The target is a type II toxin-antitoxin system HicA family toxin from Bacteroidota.

Target sequence: MAVLDPKKAISNLLQKGFIKESSHHHYYEFWHDNKLVARTYSSHNGQELNDFLIASMAKQCGMPKKFFIEFAKCTKSKEDFINLLKEKGDI

Starting minibinder sequence: SGKRRVLRRFGRFLRRQVRLYAADRDLLGVFQQFVAGHEAIDPDDFEGHEKGLVAVINDLRNDEASPEFSPAQKEVLRRVREETERFLAEFRAN

Predicted starting complex, target first:
Amino acid sequence: MAVLDPKKAISNLLQKGFIKESSHHHYYEFWHDNKLVARTYSSHNGQELNDFLIASMAKQCGMPKKFFIEFAKCTKSKEDFINLLKEKGDI
Amino acid sequence: SGKRRVLRRFGRFLRRQVRLYAADRDLLGVFQQFVAGHEAIDPDDFEGHEKGLVAVINDLRNDEASPEFSPAQKEVLRRVREETERFLAEFRAN
Repeated sequence: MAVLDPKKAISNLLQKGFIKESSHHHYYEFWHDNKLVARTYSSHNGQELNDFLIASMAKQCGMPKKFFIEFAKCTKSKEDFINLLKEKGDI
Repeated sequence: SGKRRVLRRFGRFLRRQVRLYAADRDLLGVFQQFVAGHEAIDPDDFEGHEKGLVAVINDLRNDEASPEFSPAQKEVLRRVREETERFLAEFRAN
């Protein structure tokens, strides 16, 4: 059962090119060639990201769950994500 | 099976909340995340779905205690949590 620290996970998303939508509370977006490609939500209320929330965020980002966990833990890079999106035909 | 029927009804219930609160960005974000999580679980993974129902309930309890939501928003969150608790009970009974 996967568990992630929400602050660390978000920090890693931001380091890899996600941007925070401060006007909408807790939305995080990934843009490629001026197109919104992924958008996820995180409330930051101090709760660990449980397996359900991890799966939800992964789906919102267009990632398999395992890929998202590795991405949030820095074992997958921004380039890995771009390649995933190209393989899927999203970009 | 009866469990699959309960899960389909829960999915429809969550999607209804997304439609009802589409203009409320805080509530919309919460309910869209629940829809995404519910739809990410294999329909035949009943253990996973039971854990998902519990996770939704727990997340709603956390949000109901959060100062980031207004009293009116918290009433909606409470109502959705109570209904989700009924879905969990029905799921376990089938």

Every structure and binding outcome described here is a computational prediction, not a measurement.

## Design 1

Predicted affinity after p.Ala36Leu + p.Asp59Leu stands above that of the starting binder. In binder helix 2, Leu36 extends alanine's contact with target Ser56 to Lys59 and Gln60. In helix 3, Asp59 only grazes target Leu53, whereas Leu59 rests against His44, Gln47, Phe52 and Leu53. This partly nonpolar patch probably suits leucine better than a carboxylate, although either change could supply the gain. This design becomes the template, the best so far and the basis for further changes.

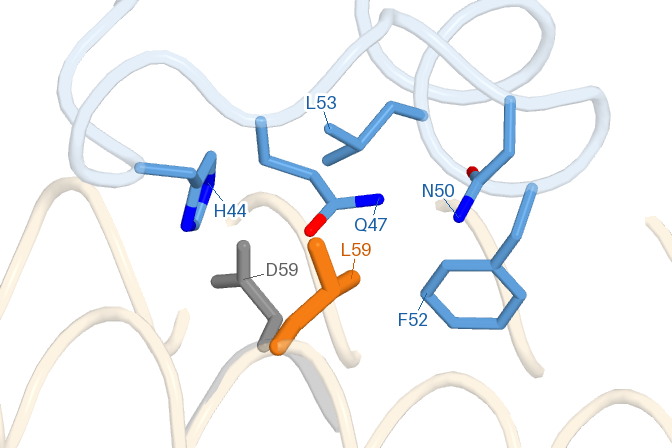
The p.Asp59Leu change near target His44, Phe52 and Leu53, with the old side chain gray, the new one orange and target residues blue. In every panel, a dashed line is a polar contact in that particular model; the description keeps to bonds found in a majority of the models.

## Design 2

With p.Gln32Glu + p.Ala55Ser in place, modelled binding is stronger than for the template. Position 32 makes no lasting target contact before or after. In helix 3, Ser55 keeps alanine's contact with target Phe52 and adds a hydrogen bond to Asn50, a plausible benefit of a small hydroxyl group. Both changes are kept.

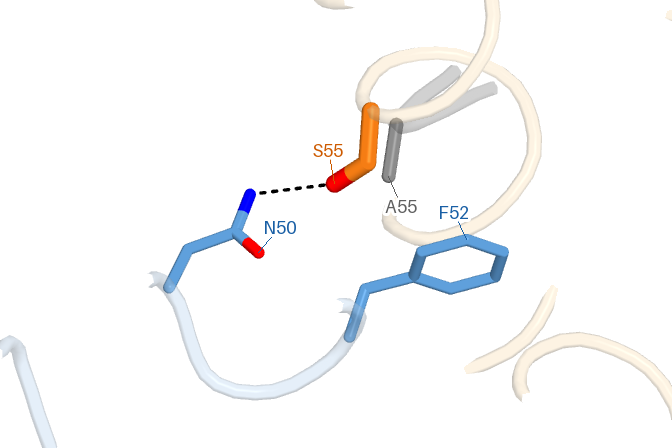
The p.Ala55Ser change with target Asn50 and Phe52.

## Design 3

Under p.Gly37Arg + p.Ala65Ser, predicted binding is much worse. No reliable bound arrangement emerges. In the template, Ala65 only brushes target Asn45, but the backbone of Gly37 in helix 2 hydrogen-bonds to target Ser56. So close an approach may leave no room for arginine. The template stays.

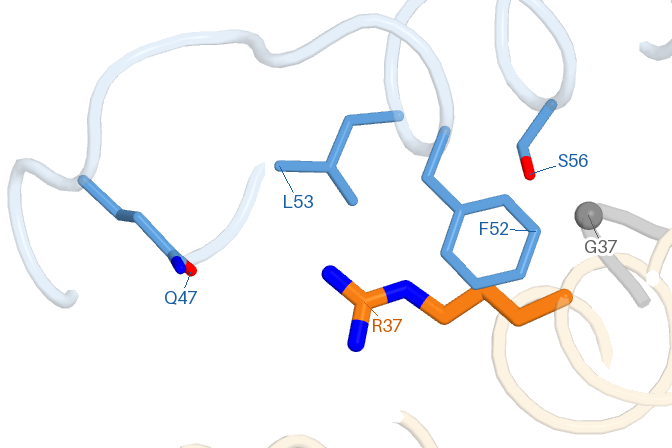
The p.Gly37Arg change with target Phe52, Leu53 and Ser56.

## Design 4

Computed affinity after p.Val56Phe + p.Glu68Phe stands far below the template's. Val56 in helix 3 touches target Phe52, but the larger phenylalanine finds no stable contact. In the binder's loop, Phe68 lies against target His24 and His26 yet cannot make glutamate's hydrogen bond to His26. Either loss could matter, and neither change is kept.

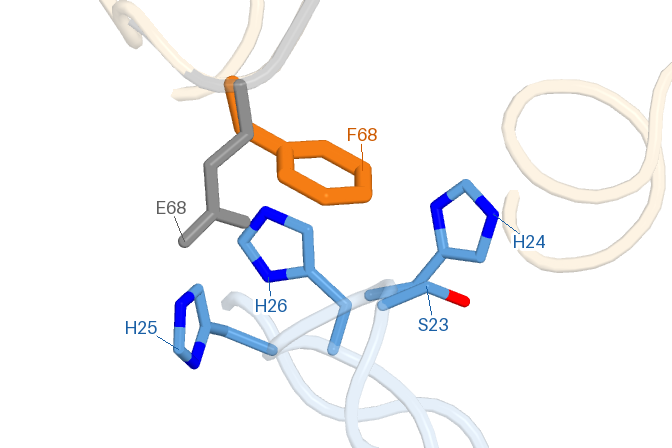
The p.Glu68Phe change beside target His24, His25 and His26, with the old binder laid onto the new pose.

## Design 5

With p.Glu68Ala + p.Phe69Val in place, binding is expected to be much weaker. Ala68 trades the side-chain hydrogen bond to target His26 for a backbone bond to His24. Phe69 only skims target Tyr41, while Val69 meets His25. The binder shifts and its Arg25 leaves target Tyr27, suggesting that these loop residues help position it. The template is unchanged.

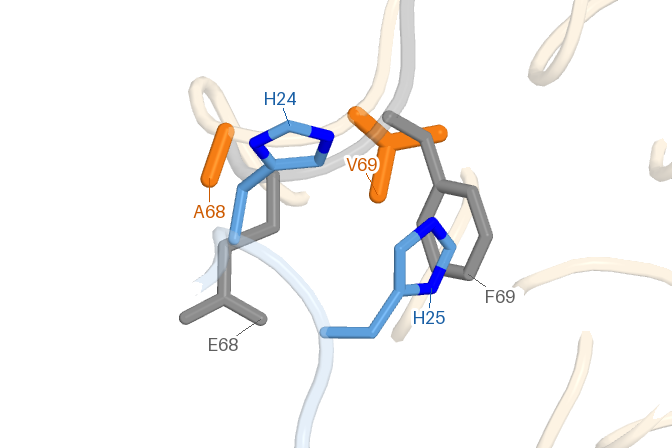
The p.Glu68Ala + p.Phe69Val changes beside target His24 and His25, with the old binder laid onto the new pose.

## Design 6

Under p.Gln33Phe + p.Ala65Lys, modelled binding is better. Gln33 in helix 2 hydrogen-bonds to target His44, Gln60 and the Tyr41 backbone. Phe33 gives up those bonds but nestles among Tyr41, Leu53, Ser56, Met57 and Gln60, a largely nonpolar surface suited to a ring. Lys65 has no persistent contact, so the ring is the likelier contributor. The binder also shifts, bringing its Arg25 against target Arg39. This design becomes the template.

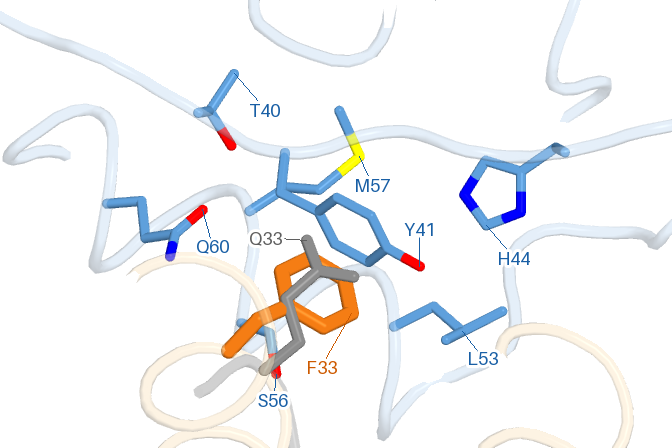
The p.Gln33Phe change with target Tyr41, Leu53, Ser56, Met57 and Gln60.

## Design 7

Predicted affinity after p.Phe33Trp + p.Glu68Asp stands far below the template's. The complex cannot be modelled with confidence. Tryptophan may be too bulky for the site that holds Phe33, or aspartate too short to replace Glu68, which now lies along target His24, His25 and His26. Both changes are dropped.

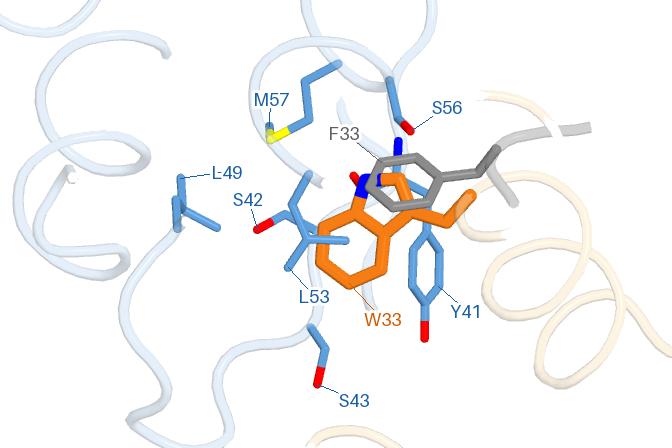
The p.Phe33Trp change with target Tyr41, Leu53, Ser56 and Met57.

## Design 8

With p.Gly52Val + p.Ser55Asn in place, computed binding is weaker. Both new helix 3 side chains press on target Phe52, which Gly52 scarcely reaches. However, serine's hydrogen bonds to target Gln47 and Asn50 disappear, and binder Val56 loses Phe52. The added bulk seems to displace useful contacts, and the template stays.

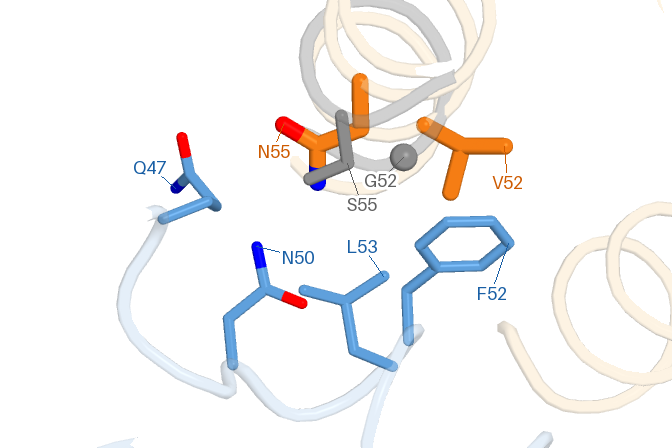
The p.Gly52Val + p.Ser55Asn changes with target Gln47, Asn50, Phe52 and Leu53.

## Design 9

Under p.Gly29Val + p.Ser66Gln, predicted binding is worse. Val29 in helix 2 keeps glycine's backbone bond to target Gln60 and adds contact with Tyr27. In the loop, Gln66 still touches target His26 but lacks serine's hydrogen bond, and binder Glu68 loses its bonds to His24 and His25. These losses may outweigh the new packing. Neither change is retained.

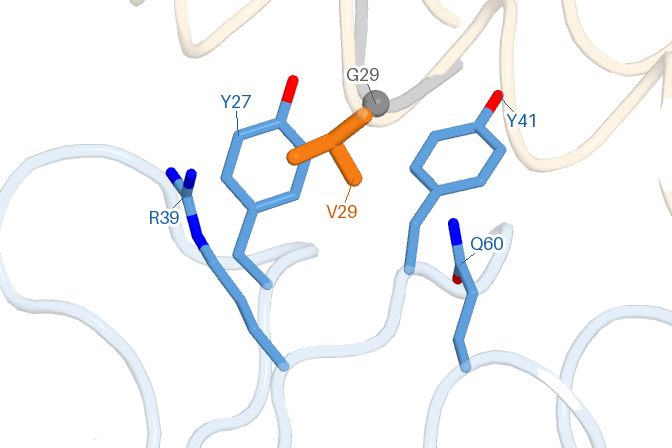
The p.Gly29Val change with target Tyr27, Arg39, Tyr41 and Gln60.

## Design 10

Modelled affinity after p.Asp26Leu + p.Phe33Leu stands far below the template's. Asp26 in helix 2 forms a salt bridge with target Arg39 and contacts His24 and Tyr27, whereas uncharged Leu26 meets only His26. Leu33 falls short of target Met57 and Gln60. Lost charge pairing and reduced packing are both plausible causes, and the template stays.

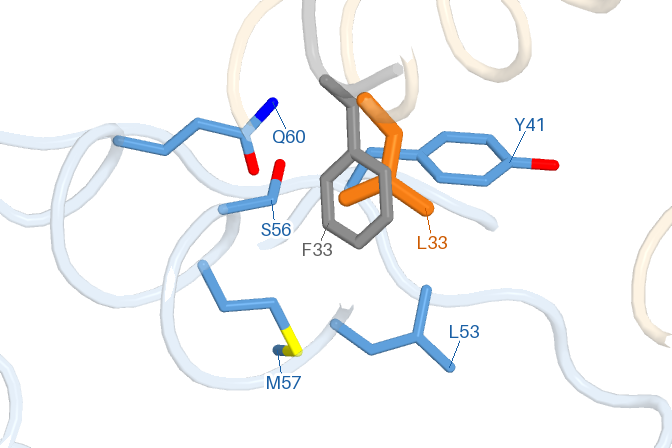
The p.Phe33Leu change with target Tyr41, Leu53, Ser56, Met57 and Gln60.

## Design 11

With p.Phe34Ser + p.Leu59Glu in place, predicted binding is much weaker. Leu59 rests on target Tyr41 and Ser43; Glu59 keeps Tyr41 and hydrogen-bonds to His44, but partly burying a charge can be costly. Position 34 in helix 2 hardly meets the target either way, so any effect there may involve the binder's own fold. Both changes are discarded.

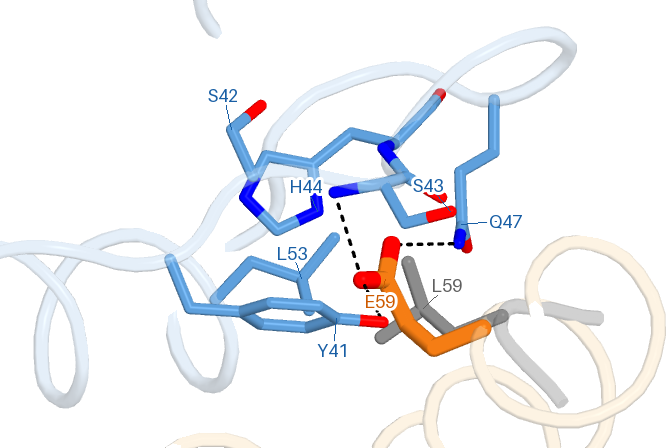
The p.Leu59Glu change with target Tyr41, Ser43 and His44.

## Design 12

Under p.Phe33Ala + p.Glu68Lys, binding is expected to be much worse. Of the ring's packing partners, Ala33 retains only target Tyr41. Lys68 keeps target His25 but loses His24 and His26, and brings a positive charge near target Lys20. An underfilled site and repulsion may both contribute. The template stays.

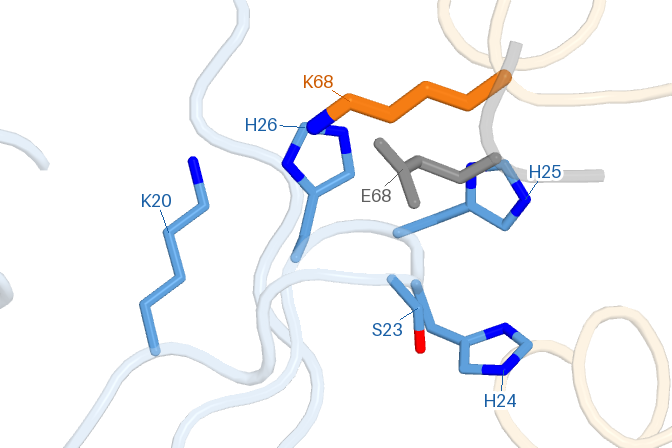
The p.Glu68Lys change with target Lys20, His24, His25 and His26.

## Design 13

Computed affinity after p.Arg25Met + p.Gly52Glu stands far below the template's. Arg25 in helix 2 forms salt bridges with target Glu21 and Glu29, which neutral methionine cannot make. Binder Asp26 also loses its bridge to target Arg39. Glu52 gains contact with target Phe52, apparently without compensating. Neither change is kept.

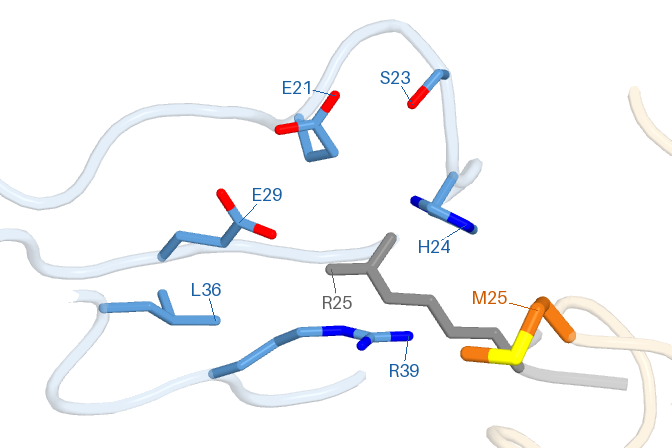
The p.Arg25Met change with target Glu21, Glu29 and Arg39.

## Design 14

With p.Ile41Val + p.Ser55His in place, modelled binding is much weaker. Ile41, in the loop after helix 2, leans on target Asp51 and Phe52, while the shorter valine just grazes Phe52. His55 keeps serine's hydrogen bond to target Asn50 but loses Gln47 and Leu53. Both positions appear sensitive to size, and the template stays.

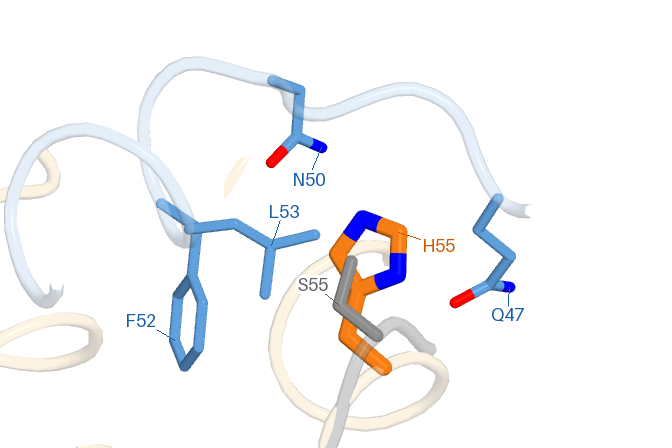
The p.Ser55His change with target Gln47, Asn50, Phe52 and Leu53.

## Design 15

Under p.Arg25Tyr + p.Ser66Thr, predicted binding is much worse. Tyr25 hydrogen-bonds to target Arg39 but, like methionine, forfeits the salt bridges, and binder Asp26 again loses its own. This suggests that the positive charge matters, although Thr66 also loses serine's bond to target His26. Both changes are dropped.

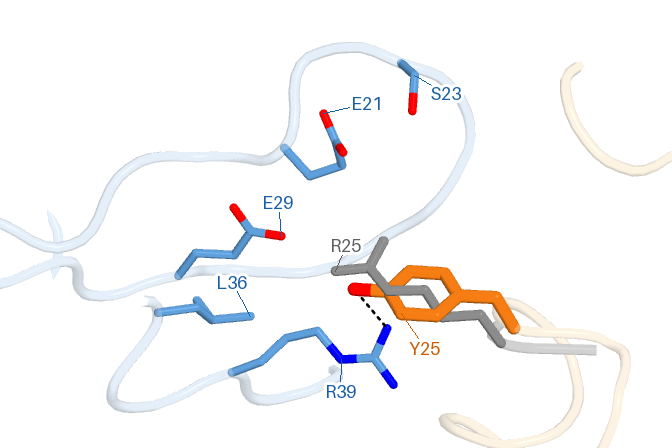
The p.Arg25Tyr change with target Glu21, Glu29 and Arg39.

## Design 16

Predicted affinity after p.Phe33Tyr + p.Leu36Phe stands above the template's. Tyr33 preserves the contacts of phenylalanine, with no new hydrogen bond evident. Position 36 moves from target Ser56 and Lys59 to Lys59 and Gln60. Its ring may cover those long side chains better, but the contacts do not clearly explain the gain. This design becomes the template.

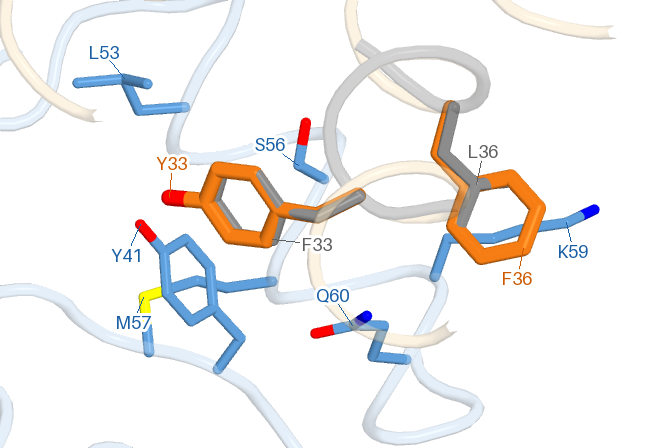
The p.Phe33Tyr + p.Leu36Phe changes with target Tyr41, Leu53, Ser56, Met57, Lys59 and Gln60.

## Design 17

With p.Gly29Glu + p.Phe69Leu in place, computed binding is much weaker. Binder Glu29 gives up glycine's backbone bond to target Gln60 for a hydrogen bond to Tyr27 and a salt bridge with Arg39. Meanwhile, binder Arg25 loses its bonds to target Glu21 and Arg39, and Leu69 lacks phenylalanine's contact with target His24 and His26. The new bridge seems not to repay these losses, and the template stays.

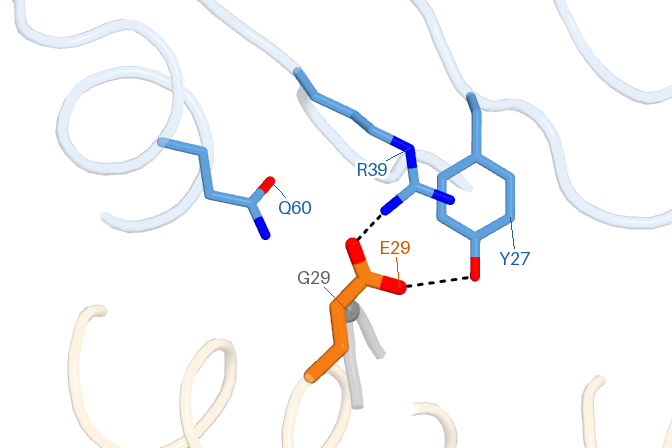
The p.Gly29Glu change with target Tyr27, Arg39 and Gln60.

## Design 18

Under p.Tyr33Leu + p.Leu59Phe, modelled binding is much worse. Leu33 loses target Leu53 and Met57. Phe59 adds target Tyr41 and Leu53 to leucine's contact with Ser43, but binder Ser55 loses Leu53 and binder Asn62 its bond to Ser43. As in design 10, leucine may underfill the site at position 33. Neither change is kept.

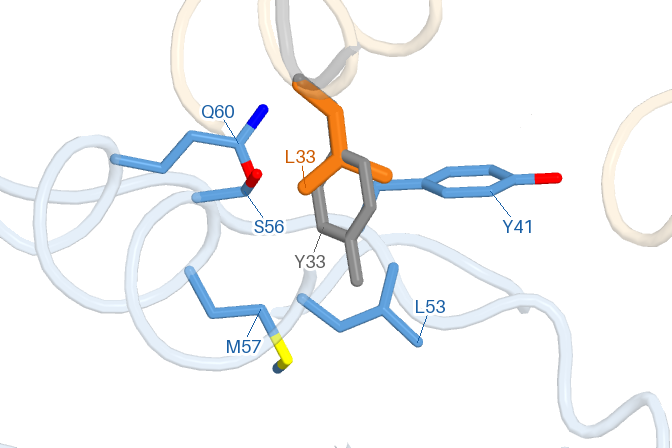
The p.Tyr33Leu change with target Tyr41, Leu53, Ser56, Met57 and Gln60.

## The resulting binder

Design 16 is the best overall, with a confidently modelled interface and predicted binding far stronger than at the start. It carries p.Gln32Glu + p.Gln33Tyr + p.Leu59's parent change p.Asp59Leu, together with p.Ala36Phe + p.Ala55Ser + p.Ala65Lys.

Final sequence: SGKRRVLRRFGRFLRRQVRLYAADRDLLGVFEYFVFGHEAIDPDDFEGHEKGLVSVINLLRNDEKSPEFSPAQKEVLRRVREETERFLAEFRAN

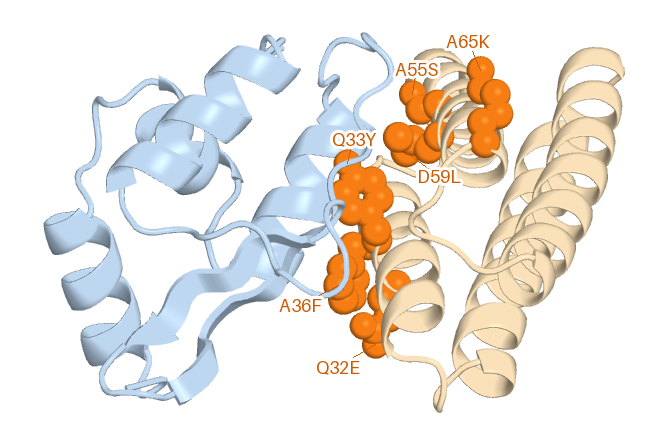
The final complex, with the target pale blue, the binder pale orange and side chains that differ from the start as orange spheres.

## What the target favors

Changes come in pairs, so preferences at single positions remain inferences. The predictions favor tyrosine or phenylalanine at binder position 33, against target Tyr41, Leu53, Ser56, Met57 and Gln60, with Phe36 alongside on Lys59 and Gln60. They also favor leucine at 59, Ile41 and Val56 against target Phe52, and a small serine at 55 bonding to target Gln47 and Asn50.

The polar contacts favor binder Arg25 and Asp26 opposite target Glu21 and Arg39, respectively. Binder Ser66, Glu68 and Phe69 suit the target's loop from His24 to His26.

The predictions argue against replacing binder glycines 29, 37 and 52 with larger residues, placing tryptophan or a nonaromatic residue at 33, putting an acid at 59, or removing the charges at 25, 26 and 68. New contacts tend not to pay when they come at the expense of neighboring ones.